# Side chains at the interface of a minibinder and a LytTR-type domain

The target is an HTH LytTR-type domain-containing protein from Paenibacillus alvei.

Target sequence: MKITVSIDPSGEEGLIMISVKNVLYLEYEKSVNRVLVHTRYHHYFLPGPTKFWVTGLNNSGFFLRFVDRTNAVNLQNILRIDKTRKSITFKGSTKTCVISRRMLNQIVDEFMKIK

Starting minibinder: MSRRGRRLTRAERAAREIYRAMIRALQRAEDNDDTPEQAWRRAARVARRRGLLRVFTPAQRRRLRRRAIEIMRNGPPSIDAEEQRRYLARVADD

Structure prediction before any mutation:
Amino acid sequence: MKITVSIDPSGEEGLIMISVKNVLYLEYEKSVNRVLVHTRYHHYFLPGPTKFWVTGLNNSGFFLRFVDRTNAVNLQNILRIDKTRKSITFKGSTKTCVISRRMLNQIVDEFMKIK
Amino acid sequence: MSRRGRRLTRAERAAREIYRAMIRALQRAEDNDDTPEQAWRRAARVARRRGLLRVFTPAQRRRLRRRAIEIMRNGPPSIDAEEQRRYLARVADD
Repeated sequence: MKITVSIDPSGEEGLIMISVKNVLYLEYEKSVNRVLVHTRYHHYFLPGPTKFWVTGLNNSGFFLRFVDRTNAVNLQNILRIDKTRKSITFKGSTKTCVISRRMLNQIVDEFMKIK
Repeated sequence: MSRRGRRLTRAERAAREIYRAMIRALQRAEDNDDTPEQAWRRAARVARRRGLLRVFTPAQRRRLRRRAIEIMRNGPPSIDAEEQRRYLARVADD
């Protein structure tokens, strides 16, 4: 499945299609009021809210989970969860995503189910 | 990146188009599990075909490659696409 994202926050640089399987995590960036779509090599932009995309993609066969109020991880791309640092590392990338204390156990449990 | 009231240089215009080619090559590389180096080779081929590399000396082209691969491995230095393009264009200043 592919989704259309923008290269820049305003859309002035145009749109591109990316494969959802390559999404590592979604991050709400308030400075530009956009959802950042993080991939292994780059990031792209979507209009918010993050919940719209998490709901829609999960109903399309993906496994996105909120790690806090506004950010979400793609469980299928997790390499490792560090419970002490409350951080996620991803396959093929140096990017990391922080998990809130509240969500940590739930994310670990769900990751172990699909592992 | 503020460029209000100023025209883009030849290097800045070329860097803008090279950046776009780079992003498309990145998307393809992620789909195919290619390396950043392979993505740059595709983007550079497109840029050469379009005559975009002519504004750069061979030394500037080597720096352009290094900065492009840096962006691909570490992510862009800014969420502002204009600053990302300027980062690439600065190879002409050095």

All structures and binding outcomes described here come from computational prediction, and none is measured.

## Helix 1 and the residues around it

What happens when the binder receives Q27A in helix 1 and I71M in helix 3? Predicted affinity increases, and this design becomes the parent. Q27 rests against the target's strand residues I16 and I18, whereas alanine only grazes them and Y44. Position 71 skims target Y41 with either side chain. Elsewhere, binder E30 gains packing with target N22 and T39, and binder I79 with H43. Removing a polar amide from a hydrophobic patch may help, but neither replacement can be credited alone.

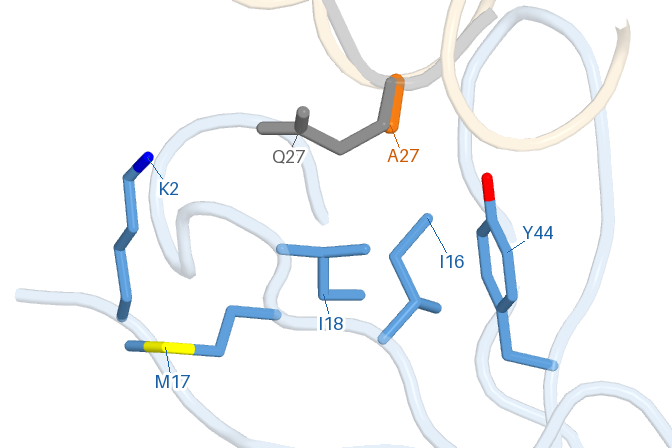
Q27A near target I16, I18 and Y44, with the old side chain gray, the new one orange and target residues blue. The close-ups each come from a single predicted structure, whose polar contacts are dashed; the discussion ignores those that don't recur across predictions.

How does the binder fare with I23A/D34G, in helix 1 and the loop after it? The calculation strongly disfavors the pair, so the parent stays. A23 still touches target I7 and makes a backbone hydrogen bond to Y44, but it loses isoleucine's contact with H42. G34 preserves the backbone bond to target Y41, while neighboring binder D33 loses its salt bridge to R40. Lost hydrophobic bulk and a more flexible loop are both plausible causes.

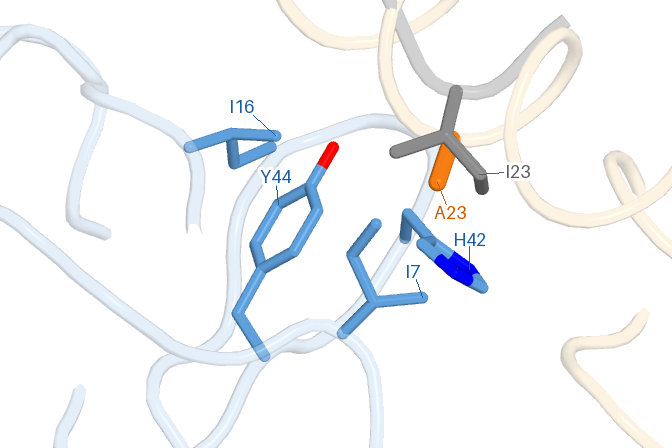
I23A beside target I7, I16, H42 and Y44.

What about R85F, over in the binder's helix 4? It ranks better and is carried forward. Arginine forms a salt bridge with target E13, which phenylalanine merely brushes, and binder R20 gains a hydrogen bond to the backbone of E12. Since binder R16 and R20 already pair with E13, another positive charge may be redundant, though the contacts do not fully explain the gain.

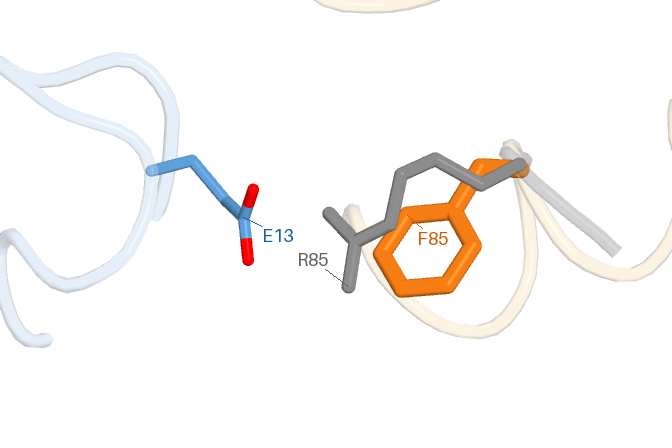
R85F with target E13.

Back in helix 1, what does E30Y do? Predicted affinity decreases sharply, and the replacement is dropped. The binder's glutamate hydrogen-bonds to target T39 and to the backbone of R40 and Y41. Tyrosine keeps the T39 bond and reaches Y44, but its side chain bonds to the backbone of H42 instead. Binder D31 also loses its salt bridge to target K2, and D34 its backbone bond to Y41. The large ring seems to disturb a closely fitted polar site.

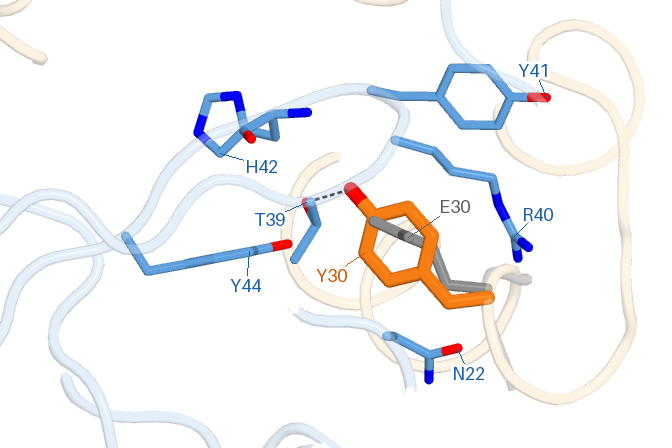
E30Y among target N22, T39, R40, Y41, H42 and Y44.

Does it matter where a side chain branches, as in L26I one helical turn away? The calculation favors this design, which becomes the parent. Both isomers lie against target Y41 and H42. With isoleucine, binder Y19 also meets H42 and M72 meets Y41, although E30 loses its packing with T39. The new shape may let neighboring side chains settle around these target rings.

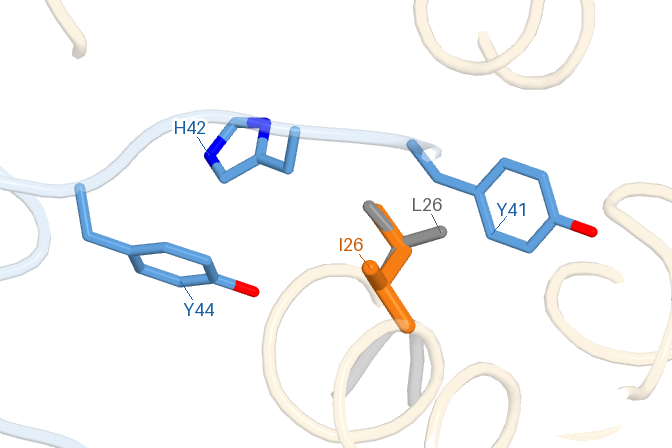
L26I next to target Y41, H42 and Y44.

What follows from R24K, an exchange of positive residues in the same helix? The ranking hardly moves, and the parent keeps R24. Arginine leans on target I16, while lysine makes only glancing contact, and binder R3 picks up a salt bridge with E12. Either the I16 contact is worth little or the new pairing offsets its weakening.

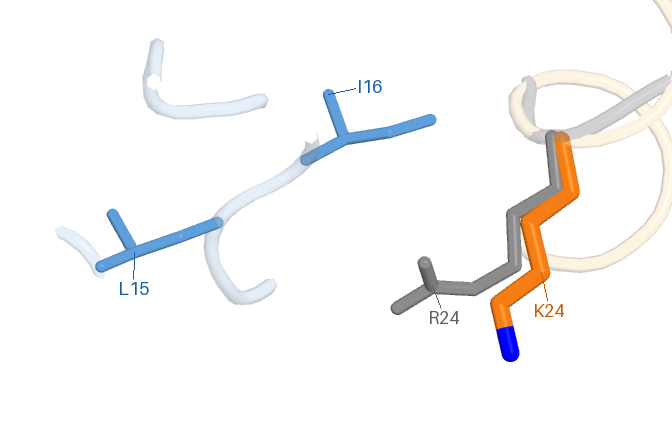
R24K near target L15 and I16.

How does a hydrophobic residue do at binder position 30, with E30I? It ranks far worse and is discarded. Isoleucine still fits against target N22, R40 and Y41, but its side chain cannot form hydrogen bonds, and all those made by E30 disappear. The salt bridge from binder D31 to target K2 goes too, as do the contacts of binder Y19 with H42 and of the I79 backbone with H43. Filling the space is apparently not enough.

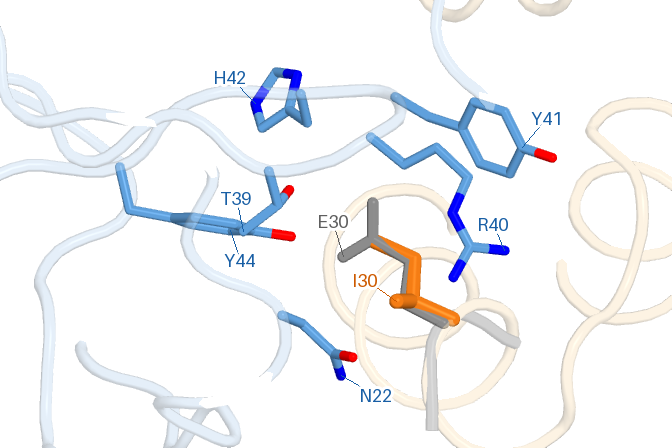
E30I among target N22, T39, R40, Y41, H42 and Y44.

## Helix 1, helix 3 and the connecting loops

What comes of I23P/I79V, which alters helix 1 and the loop before helix 4? Predicted affinity decreases, and both isoleucines stay. P23 holds on to target I7 and H42 but loses Y44, and proline tends to strain a helix. I79 nestles against target E29, V32 and H43 and bonds to H43 through its backbone; the shorter valine trades all this for contact with F45. Binder Y19 also shifts from H42 to E13. Either replacement could account for the decline.

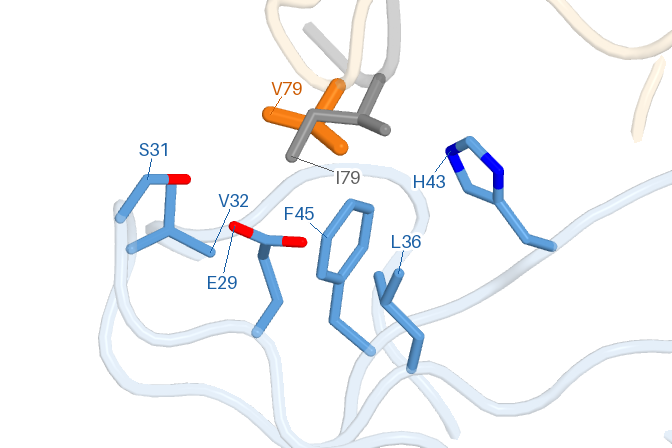
I79V with target E29, S31, V32, L36, H43 and F45.

Next, how does E30Q/R73N compare with the parent? It ranks worse and is set aside. Glutamine, similar in shape to glutamate but neutral, keeps the hydrogen bonds to target T39, R40 and Y41 while losing packing with N22 and R40. In helix 3, position 73 bonds to target T94 through its backbone with either residue. Binder Y19 and the I79 backbone let go of H42 and H43, respectively. The retained bonds may explain why the loss is milder than with E30I, but R73N prevents a clean test of the charge.

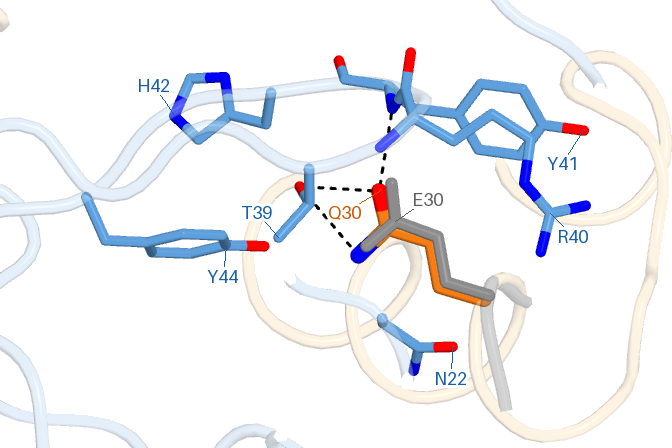
E30Q among target N22, T39, R40, Y41, H42 and Y44.

What is the effect of R16P, earlier in the binder's helix 1? The calculation disfavors it, leaving the parent unchanged. R16 lies along target E13 and forms a salt bridge with it, whereas proline has no lasting contact with the target. Binder I79 also loses its backbone bond to H43. The missing charge pair probably matters, though proline may distort the helix as well.

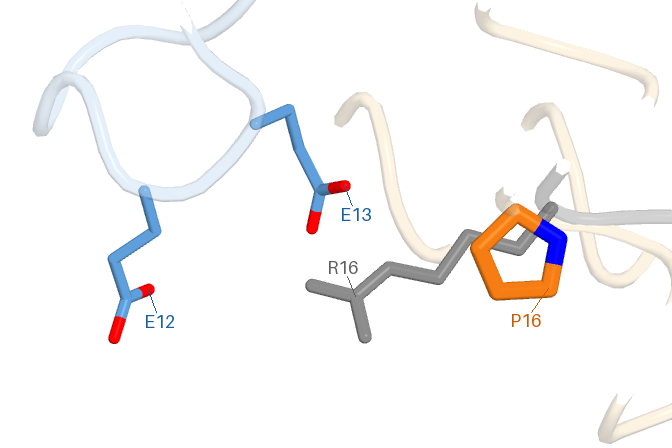
R16P near target E12 and E13.

And what of D33N, in the loop after helix 1? Predicted affinity is essentially unchanged, and D33 is retained. The aspartate's salt bridge with target R40 becomes a hydrogen bond from asparagine. A neutral polar partner seems to serve about as well, perhaps because water weakens charge pairs at a protein's surface.

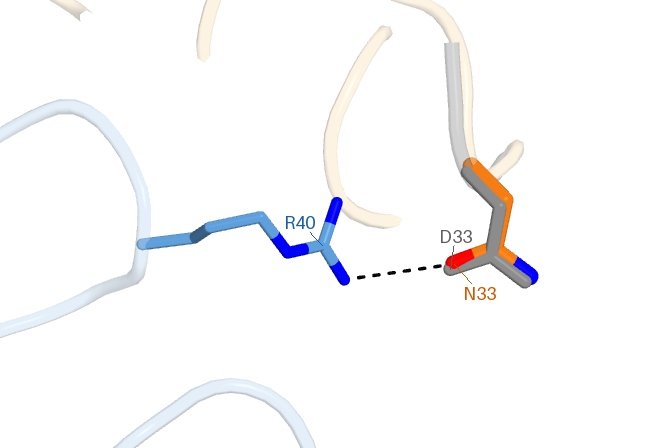
D33N with target R40.

How does an aromatic ring fare in the loop after helix 3, with P76F? This design ranks worse and is not kept. P76 sits against target H43, while phenylalanine lies against H42 and bonds to H43 through its backbone. Binder I79 loses its hold on H43 and gains contact with L36, and binder Y19 exchanges packing with H42 for a hydrogen bond. Proline's rigidity may help keep I79 in position.

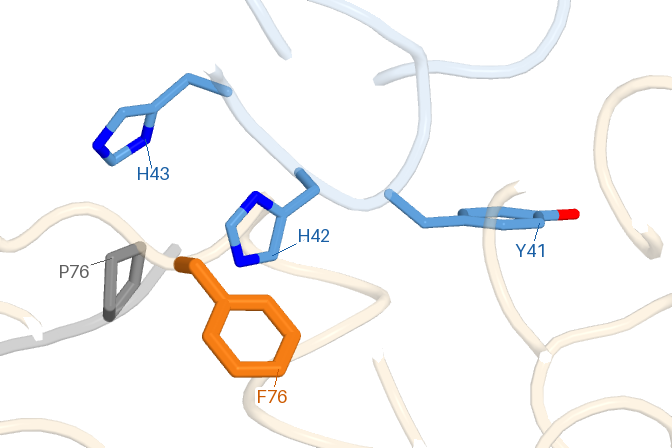
P76F beside target Y41, H42 and H43.

What happens with E30V/I79M, again in helix 1 and the loop before helix 4? The pair is heavily disfavored by the calculation, and the parent stands. Like isoleucine at position 30, valine touches target N22, R40 and Y41 without hydrogen bonds, and binder D31 loses its salt bridge to K2. M79 keeps target E29 and reaches L36 but leaves V32 and H43. The resemblance to E30I suggests that valine is costly, although methionine may contribute.

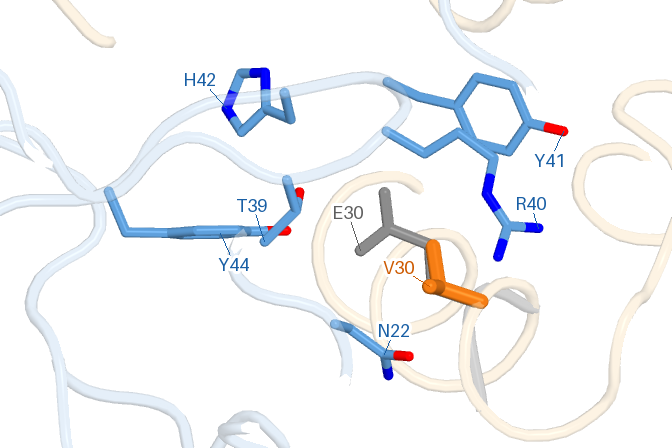
E30V among target N22, T39, R40, Y41, H42 and Y44.

## The target's loops at E13 and R40

Where does R16E/Q84Y, in binder helices 1 and 4, rank? It falls far below the parent and is dropped. E16 puts a negative charge close to target E13, where arginine supplies a salt bridge. Q84 lightly touches target H42 and H43, while tyrosine finds no stable contact, and binder I79 shifts its packing from H43 to F45. Repulsion would explain a larger loss than with R16P, though Q84Y may share the responsibility.

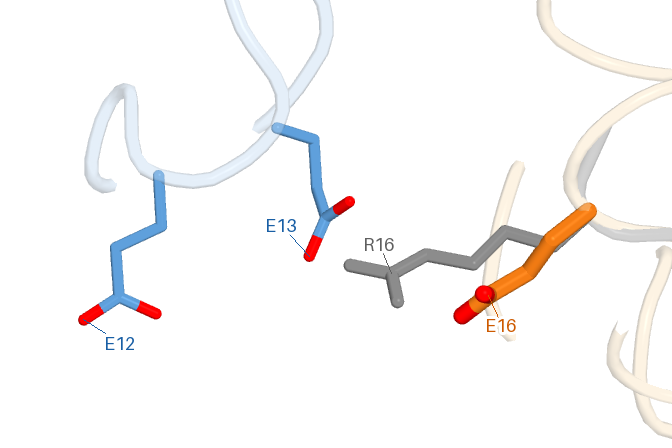
R16E near target E12 and E13.

One turn along helix 1, what does R20N change? The calculation shows no clear preference, so R20 remains. This binder arginine pairs with target E13 and hydrogen-bonds to the backbone of E12; asparagine offers only a hydrogen bond to E13. With R16 still in place, a neutral polar residue appears sufficient here.

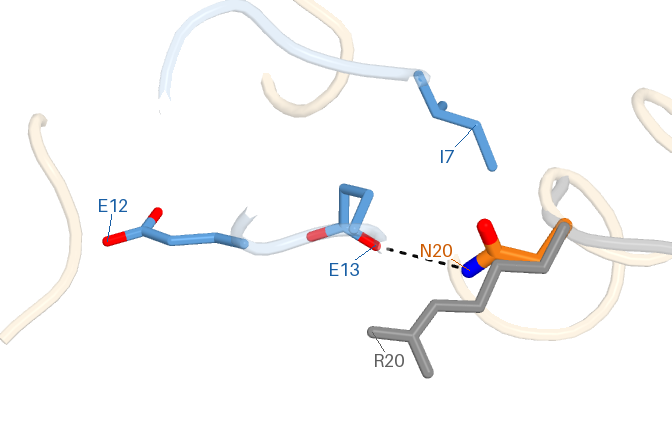
R20N with target I7, E12 and E13.

How does a long, flexible side chain do at binder position 30, with E30M? Predicted affinity decreases steeply, and glutamate stays. Methionine touches target N22, T39 and R40 and keeps the bond from its own backbone to R40. It loses the side-chain hydrogen bonds to T39 and to the backbone of R40 and Y41. Because the salt bridge from binder D31 to K2 survives, the loss points to E30's own polar contacts.

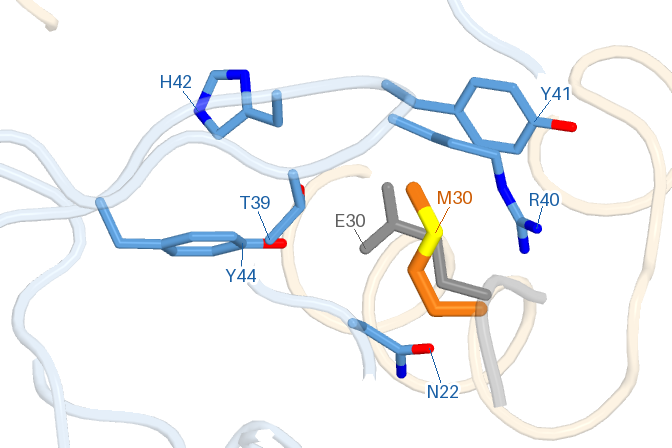
E30M among target N22, T39, R40, Y41, H42 and Y44.

## What the target wants from a binder

The best design carries L26I/Q27A/I71M/R85F. It ranks far better than the start, and its interface is predicted with confidence.

Its sequence: MSRRGRRLTRAERAAREIYRAMIRAIARAEDNDDTPEQAWRRAARVARRRGLLRVFTPAQRRRLRRRAIEMMRNGPPSIDAEEQFRYLARVADD

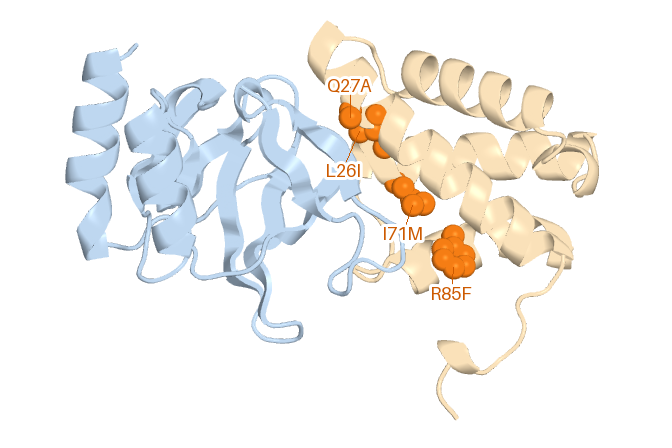
The whole final complex, with the target pale blue, the binder pale orange and side chains that differ from the start as orange spheres.

Above all, the predictions favor glutamate at binder position 30, hydrogen-bonded to target T39 and the backbone of R40 and Y41. Next to it, binder D31 pairs with target K2 and bonds to S19 and N22, though it is never varied. Around target Y41, H42 and H43, they favor isoleucine at binder position 26 and proline at 76. Isoleucines at 23 and 79 also look worth keeping, and alanine at 27 and methionine at 71 are favored together, but this evidence comes only from paired replacements.

Charge is wanted selectively. Arginine is favored at binder position 16, facing target E13, while phenylalanine outranks it at 85. Positions 20 and 33 tolerate asparagine, and 24 tolerates lysine. The predictions argue against hydrophobic or aromatic residues at 30, proline or a negative charge at 16, and replacements that pull binder I79 away from target H43.